User: The surface this 65-residue minibinder covers is a patch of strands, loops and helix on a clan AA aspartic protease from Pseudomonadota. How do the two fit together?

Target: MGLVYQHIRLSNAANPQMEEIDAKALVDSGAIDLCIPALVAKQLKLEAIEQRIVTFADGRKEAVDYVGPVKVEVFGRHAFTGAMVMGDVVLLGAIPMESMDVLVDPRRMQLIPNPENPNIPGALAMGVRAVRKDSE

Starting binder: SETPEERRARRRARHVARLIRIIRKHGLDADLTRYLIEELREYNEEGFYDRAIRVLEEQLARLEQ

Computed backbone of the complex, before any changes:
């Protein structure tokens, strides 16, 4: 299977004044969590909540910081999650993908919204939240 | 043999449990707690964040005593 990348927005959910960043994420449904490089965690001023032990493919174990809450956005969909501070690319794992109801189309090798809910991920849009009309 | 829907439900439950753990450890003040409640409510597909919202509401009540 080829590599799937997707530009996503990341922000610090505990600090709404921090600017969002755009990150080119490697999409990996085999991974469970969101993973972010230390530079990204620093840019977002994400605080370590705890450490988690990661076991690498060679059996080596390493303690990494677990930070959050992180807000992830793509296709107008959002996930609120923690992230492991590790690696040199942002890794979009299964948990945030499930939360946003997005998936990899294996024929196109693209991240797409779930075809069953292409515009809004089953949130009903809470029709009462029409506050995003054209205000300009 | 777990169905795809059962696997999705299990993963969603794990996600919410992890988010609750983050909330409890972060130590948000009342203003940020209120803000996060509003954010989760806006994106609360199928009650996905109900438990996390409830934890935050309890936290807010304690902070505002």
């Amino acid at each position: 299977m080829g590599l799937v990348y997707q530009h996503i927005r990341l922000s610090n959910a505990a600090n709404p004044q921090m600017e969002e960043i755009d990150a080119k994420a490697l999409v990996d449904s085999g991974a469970i969590d969101l993973c972010i490089p230390a530079l990204v965690a620093k840019q977002l001023k994400l605080e370590a909540i705890e450490q988690r032990i990661v076991t690498f493919a060679d059996g080596r174990k390493e303690a990494v910081d677990y930070v959050g809450p992180v807000k992830v956005e793509v296709f107008g969909r959002h996930a609120f999650t923690g992230a492991m501070v590790m690696g040199d690319v942002v890794l979009l794992g299964a948990i945030p993908m499930e939360s946003m109801d997005v998936l990899v189309d294996p024929r196109r090798m693209q991240l797409i919204p779930n075809p069953e809910n292409p515009n809004i991920p089953g949130a009903l849009a809470m029709g009462v939240r029409a506050v995003r009309k054209d205000s300009e | 043999s777990e169905t795809p829907e059962e696997r999705r439900a299990r993963r969603r439950a794990r996600h919410v449990a992890r988010l609750i753990r983050i909330i409890r450890k972060h130590g948000l003040d009342a203003d940020l707690t209120r803000y996060l409640i509003e954010e989760l409510r806006e994106y609360n597909e199928e009650g996905f964040y109900d438990r996390a919202i409830r934890v935050l509401e309890e936290q807010l009540a304690r902070l505002e005593q």

Model: Binder helix 1 runs from the target's acidic Glu98 and Asp101, past Phe80, to Ile49 and Glu50. Helices 2 and 3 also meet target Phe80, and helix 2 reaches the target loop around Pro16. All structures and binding outcomes here come from computation, not experiment. Each mutant is compared with the parent sequence, meaning the best design up to that point.

User: What does L19D+L28M do?

Model: Predicted affinity decreases. Binder Leu19, in helix 1, rests against target Phe80, while the binder's loop residue Leu28 only grazes target Ala14. The mutant cannot be placed reliably. A charge beside the aromatic ring is a plausible cause, but the two mutations are not separated.

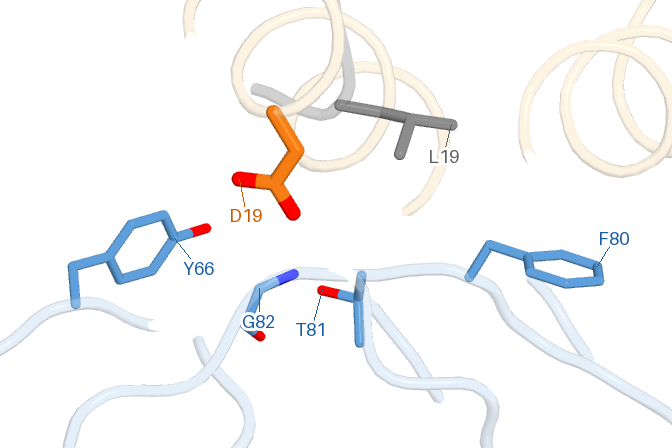
L19D is overlaid on the parent's pose near target Tyr66, Phe80 and Thr81, with the old side chain gray, the new one orange and target residues blue. These views use one predicted model apiece and draw its polar contacts as dashes; some don't hold up in repeat predictions, and the text doesn't count them.

User: What about Y49H?

Model: It is expected to reduce affinity. In binder helix 3, Tyr49 lies against target Phe80 and hydrogen-bonds to its backbone. Histidine is shorter and may suit that spot poorly, though no dependable pose shows what it does.

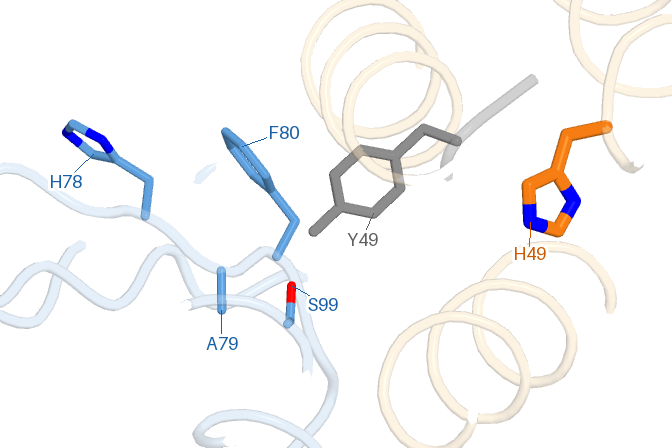
Y49H is overlaid on the parent's pose beside target His78, Ala79 and Phe80.

User: And R12M?

Model: Predicted affinity decreases, and the binding pose becomes uncertain. Arg12 in binder helix 1 donates a hydrogen bond to the backbone of target Glu98. Methionine's side chain cannot do that, which may account for the loss.

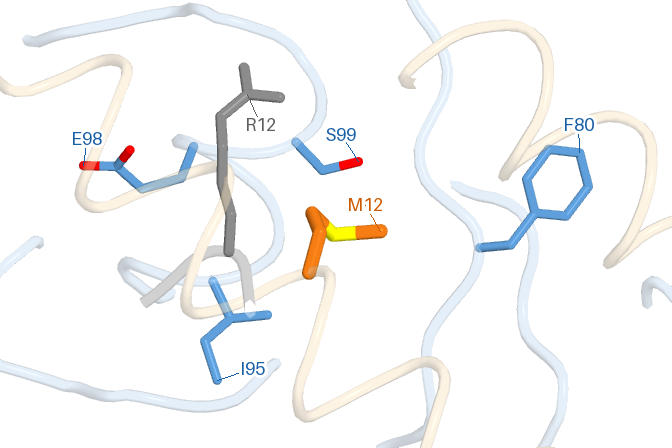
R12M is superimposed on the parent's pose near target Ile95, Glu98 and Ser99.

User: How does F48Y fare?

Model: Predicted affinity increases greatly, and this mutant becomes the parent sequence. Phe48 in binder helix 3 only brushes target Ser99, whereas tyrosine settles against it. The added hydroxyl probably suits this polar neighbor. The gain comes even though binder His26 loses its packing with target Pro69, and binder Leu36 with target Phe80.

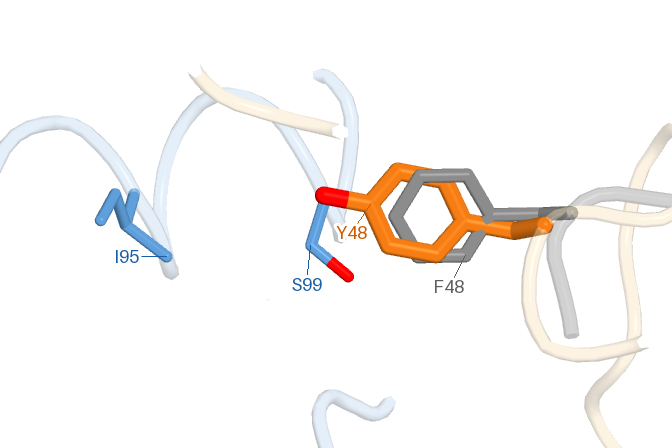
F48Y is shown with target Ile95 and Ser99.

User: What happens with L19K?

Model: Predicted affinity decreases sharply. Lysine replaces the binder leucine that touches target Phe80, and no trustworthy pose emerges. Mutants with either charge here lose ground, suggesting that the site needs a nonpolar side chain.

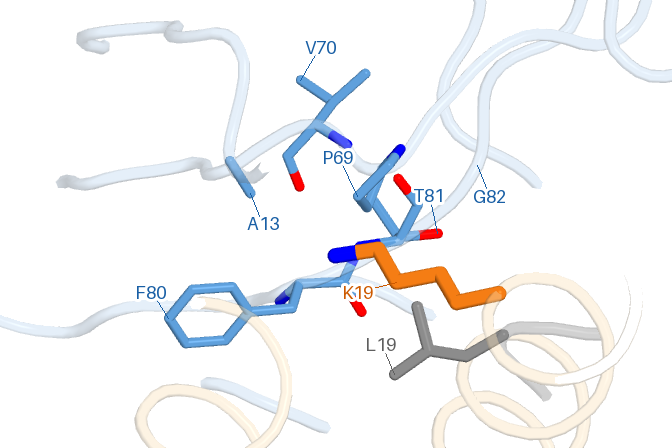
L19K is overlaid on the parent's pose among target Pro69, Val70 and Phe80.

User: And H15R?

Model: This mutation is expected to reduce affinity greatly. His15 in binder helix 1 starts out hydrogen-bonded to the backbone of target Phe80 and in contact with target Ile95. Arginine may be too long to keep that bond, although the mutant's placement is too uncertain to tell.

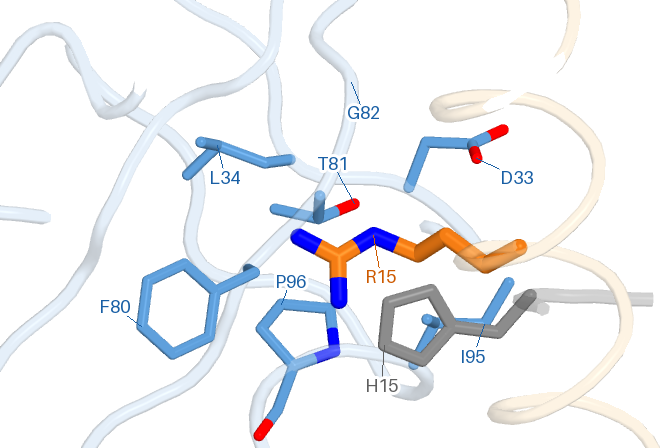
H15R is superimposed on the parent's pose near target Asp33, Phe80 and Ile95.

User: What does L32E+Y35W do?

Model: The pair is expected to enhance affinity, and both mutations join the parent sequence. Leu32 and Tyr35, in binder helix 2, both lean on target Pro16. In the mutant's shifted pose, Trp35 covers target Ala14, Asn15 and Pro16 and hydrogen-bonds to the backbone of Ala13, while binder Glu32 sits near the like charge of target Glu47. Helix 1 also trades contacts, with Arg14 gaining a salt bridge to target Glu98 as binder Arg11 loses one. The broader ring may help, but neither mutation can be credited alone.

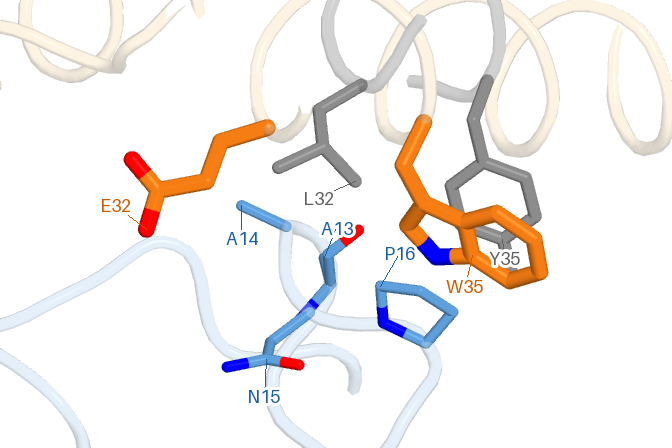
L32E+Y35W is shown with target Ala13, Ala14, Asn15 and Pro16.

User: How about H26S?

Model: Predicted affinity increases, so the serine is carried forward. His26, at the end of binder helix 1, hydrogen-bonds to the backbone of target Gly68, whereas serine only skims Gly68 and Ile49. Binder Leu28 now rests on target Ala14. A smaller residue may let the neighboring loop settle, but the contacts do not fully explain the gain.

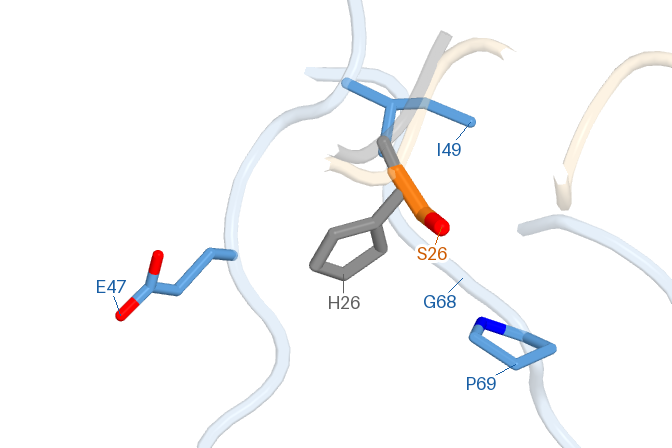
H26S is shown beside target Ile49, Gly68 and Pro69.

User: And E38D?

Model: Predicted affinity is essentially unchanged, and the parent sequence stays. Neither acid at this helix 2 position keeps a lasting contact with the target, which is probably why shortening it matters little.

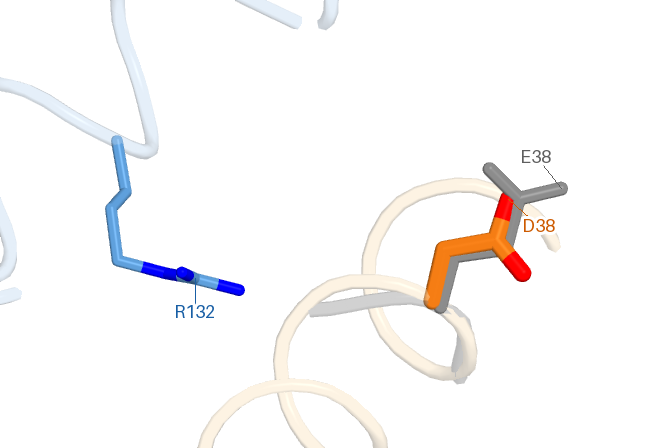
E38D is shown with target Arg132.

User: What comes of H15W?

Model: It is expected to reduce affinity. In the parent, binder His15 touches target Ala79 and Ser99 and bonds to the Phe80 backbone. Tryptophan gives up that bond and lies against target Glu98, Ser99 and Ala123. The binder shifts, and its Arg11 loses its packing on the acidic patch. As with arginine, a larger side chain seems to fit poorly.

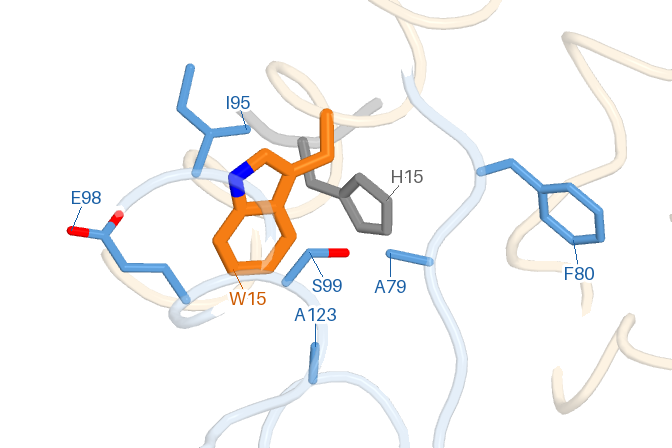
H15W is shown among target Phe80, Glu98, Ser99 and Ala123.

User: What about R11K+L40H?

Model: Predicted affinity decreases steeply. Arg11 in binder helix 1 spans target Glu98, Ser99 and Asp101, forming a salt bridge with Asp101, while lysine pairs only with Glu98. In binder helix 2, His40 still meets target Phe80 but is more polar than leucine. The pose moves, and binder Arg14 loses its bridge to target Glu98. Either mutation could be responsible.

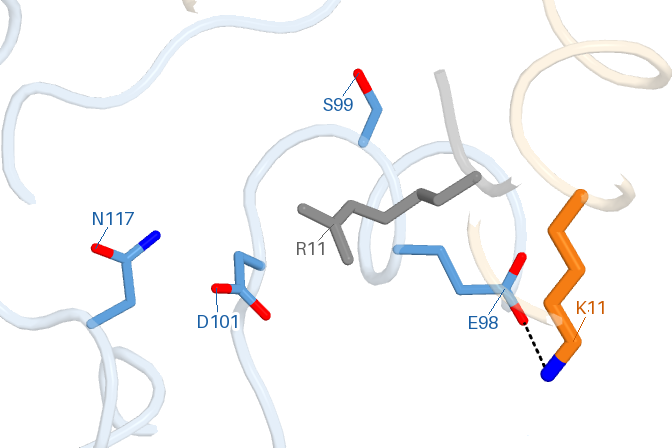
R11K is shown with target Glu98, Ser99 and Asp101.

User: And E39Q+Y49K?

Model: A large decrease in predicted affinity follows, with no reliable pose. Glu39 in binder helix 2 touches target Phe80 and forms a salt bridge with Lys71, which neutral glutamine cannot do. Binder Tyr49, which bonds to target His78 and touches Phe80, gives way to a positive charge. Both changes could be unfavorable near target Lys71, but their shares are unknown.

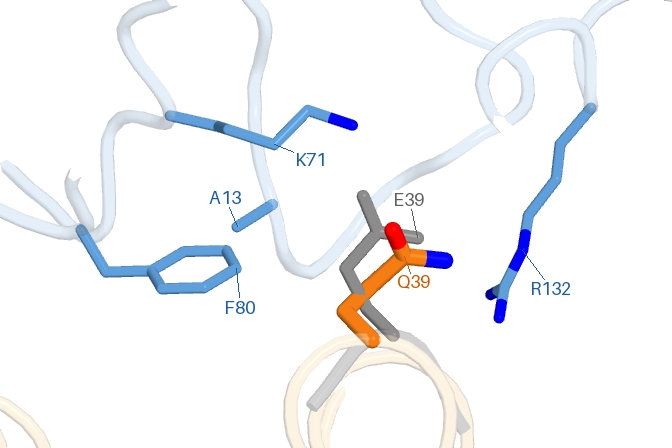
E39Q is overlaid on the parent's pose near target Lys71 and Phe80.

User: How does R18T+L40W fare?

Model: Together they are expected to reduce affinity severely. Arg18 in binder helix 1 lies on target Ile95, pairs with Glu98 and hydrogen-bonds to Ser99, whereas threonine touches target Tyr66 instead. Binder Trp40 keeps contact with target Phe80, but the pose shifts and binder Arg11 loses its packing. Lost charge, added bulk or both may be the cause.

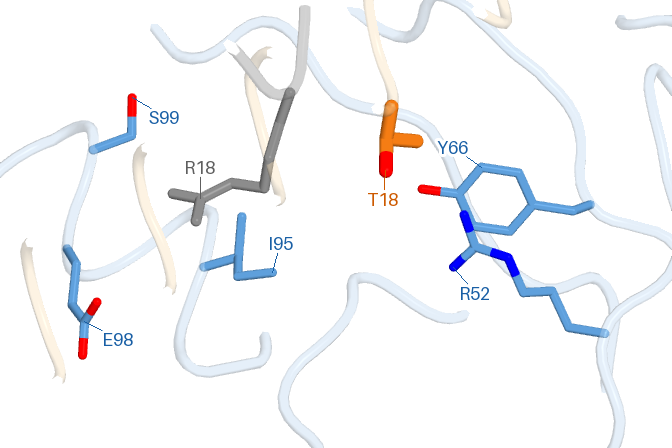
R18T is shown among target Tyr66, Ile95, Glu98 and Ser99.

User: What does R11Q+Y49T do?

Model: Predicted affinity holds about level, so neither mutation is kept. Binder Gln11 still touches target Glu98 and replaces the salt bridge to Asp101 with a hydrogen bond. Binder Thr49 loses the tyrosine's contacts. New interactions may compensate, including a salt bridge from binder Arg7 to target Asp101. Tyrosine at position 49 therefore appears dispensable in this setting.

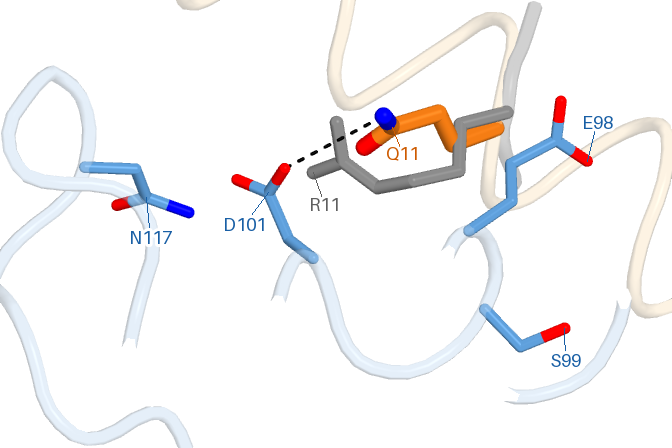
R11Q is shown with target Glu98, Ser99 and Asp101.

User: And K25R?

Model: Expected affinity hardly moves, and the parent sequence stands. Both residues form a salt bridge from binder helix 1 to target Glu50. Arginine adds packing against target Ile49 and Glu50, without evident benefit.

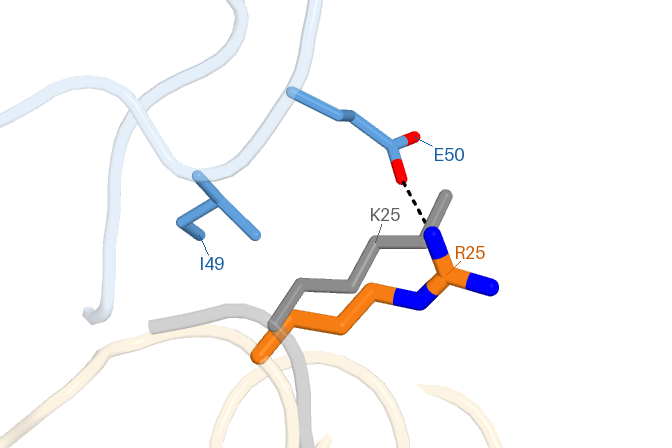
K25R is shown beside target Ile49 and Glu50.

User: What happens with R21P?

Model: Predicted affinity stays much the same, and the mutation is not retained. Arg21 in binder helix 1 pairs with target Glu50 but also lies near the positive target Arg52. Proline removes both the attraction and the repulsion, which may cancel. The pose shifts, and binder Ser26 gains a hydrogen bond to the backbone of target Gly68. Proline usually strains a helix, yet no net penalty appears.

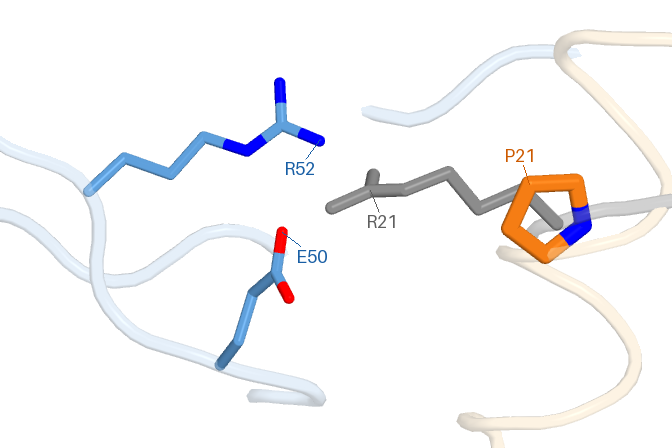
R21P is shown with target Glu50 and Arg52.

User: Which design is best overall?

Model: The one carrying H26S+L32E+Y35W+F48Y, whose predicted affinity is far above that of the start.

Final binder: SETPEERRARRRARHVARLIRIIRKSGLDADETRWLIEELREYNEEGYYDRAIRVLEEQLARLEQ

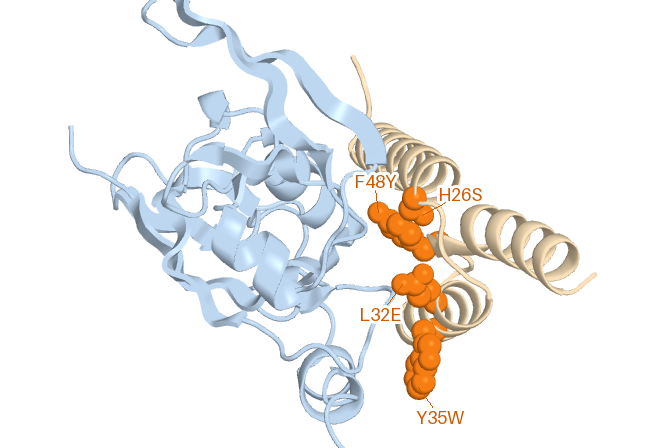
The final complex shows the target in pale blue and the binder in pale orange, with side chains that differ from the start as orange spheres.

User: What does this target want from a binder?

Model: The predictions favor nonpolar packing around target Phe80, supplied by binder Leu19 and Leu40 and bordered by Tyr43 and Tyr49, with a compact His15 bonding to the target backbone. Complementary charges surround this center. Binder Arg11, Arg14 and Arg18 face target Glu98 and Asp101, binder Glu39 meets target Lys71, and lysine or arginine at binder position 25 pairs with target Glu50. At the binder's edges, they favor Arg12, Tyr48, a small Ser26, and Glu32 with Trp35, which finish against target Asn15 and Pro16 respectively.

They disfavor a charge at binder position 19, larger residues at 15, methionine at 12 and histidine at 49. Replacing binder Leu40, Arg18 or Glu39, or putting lysine at 49, also looks risky, though that evidence comes only from paired mutations.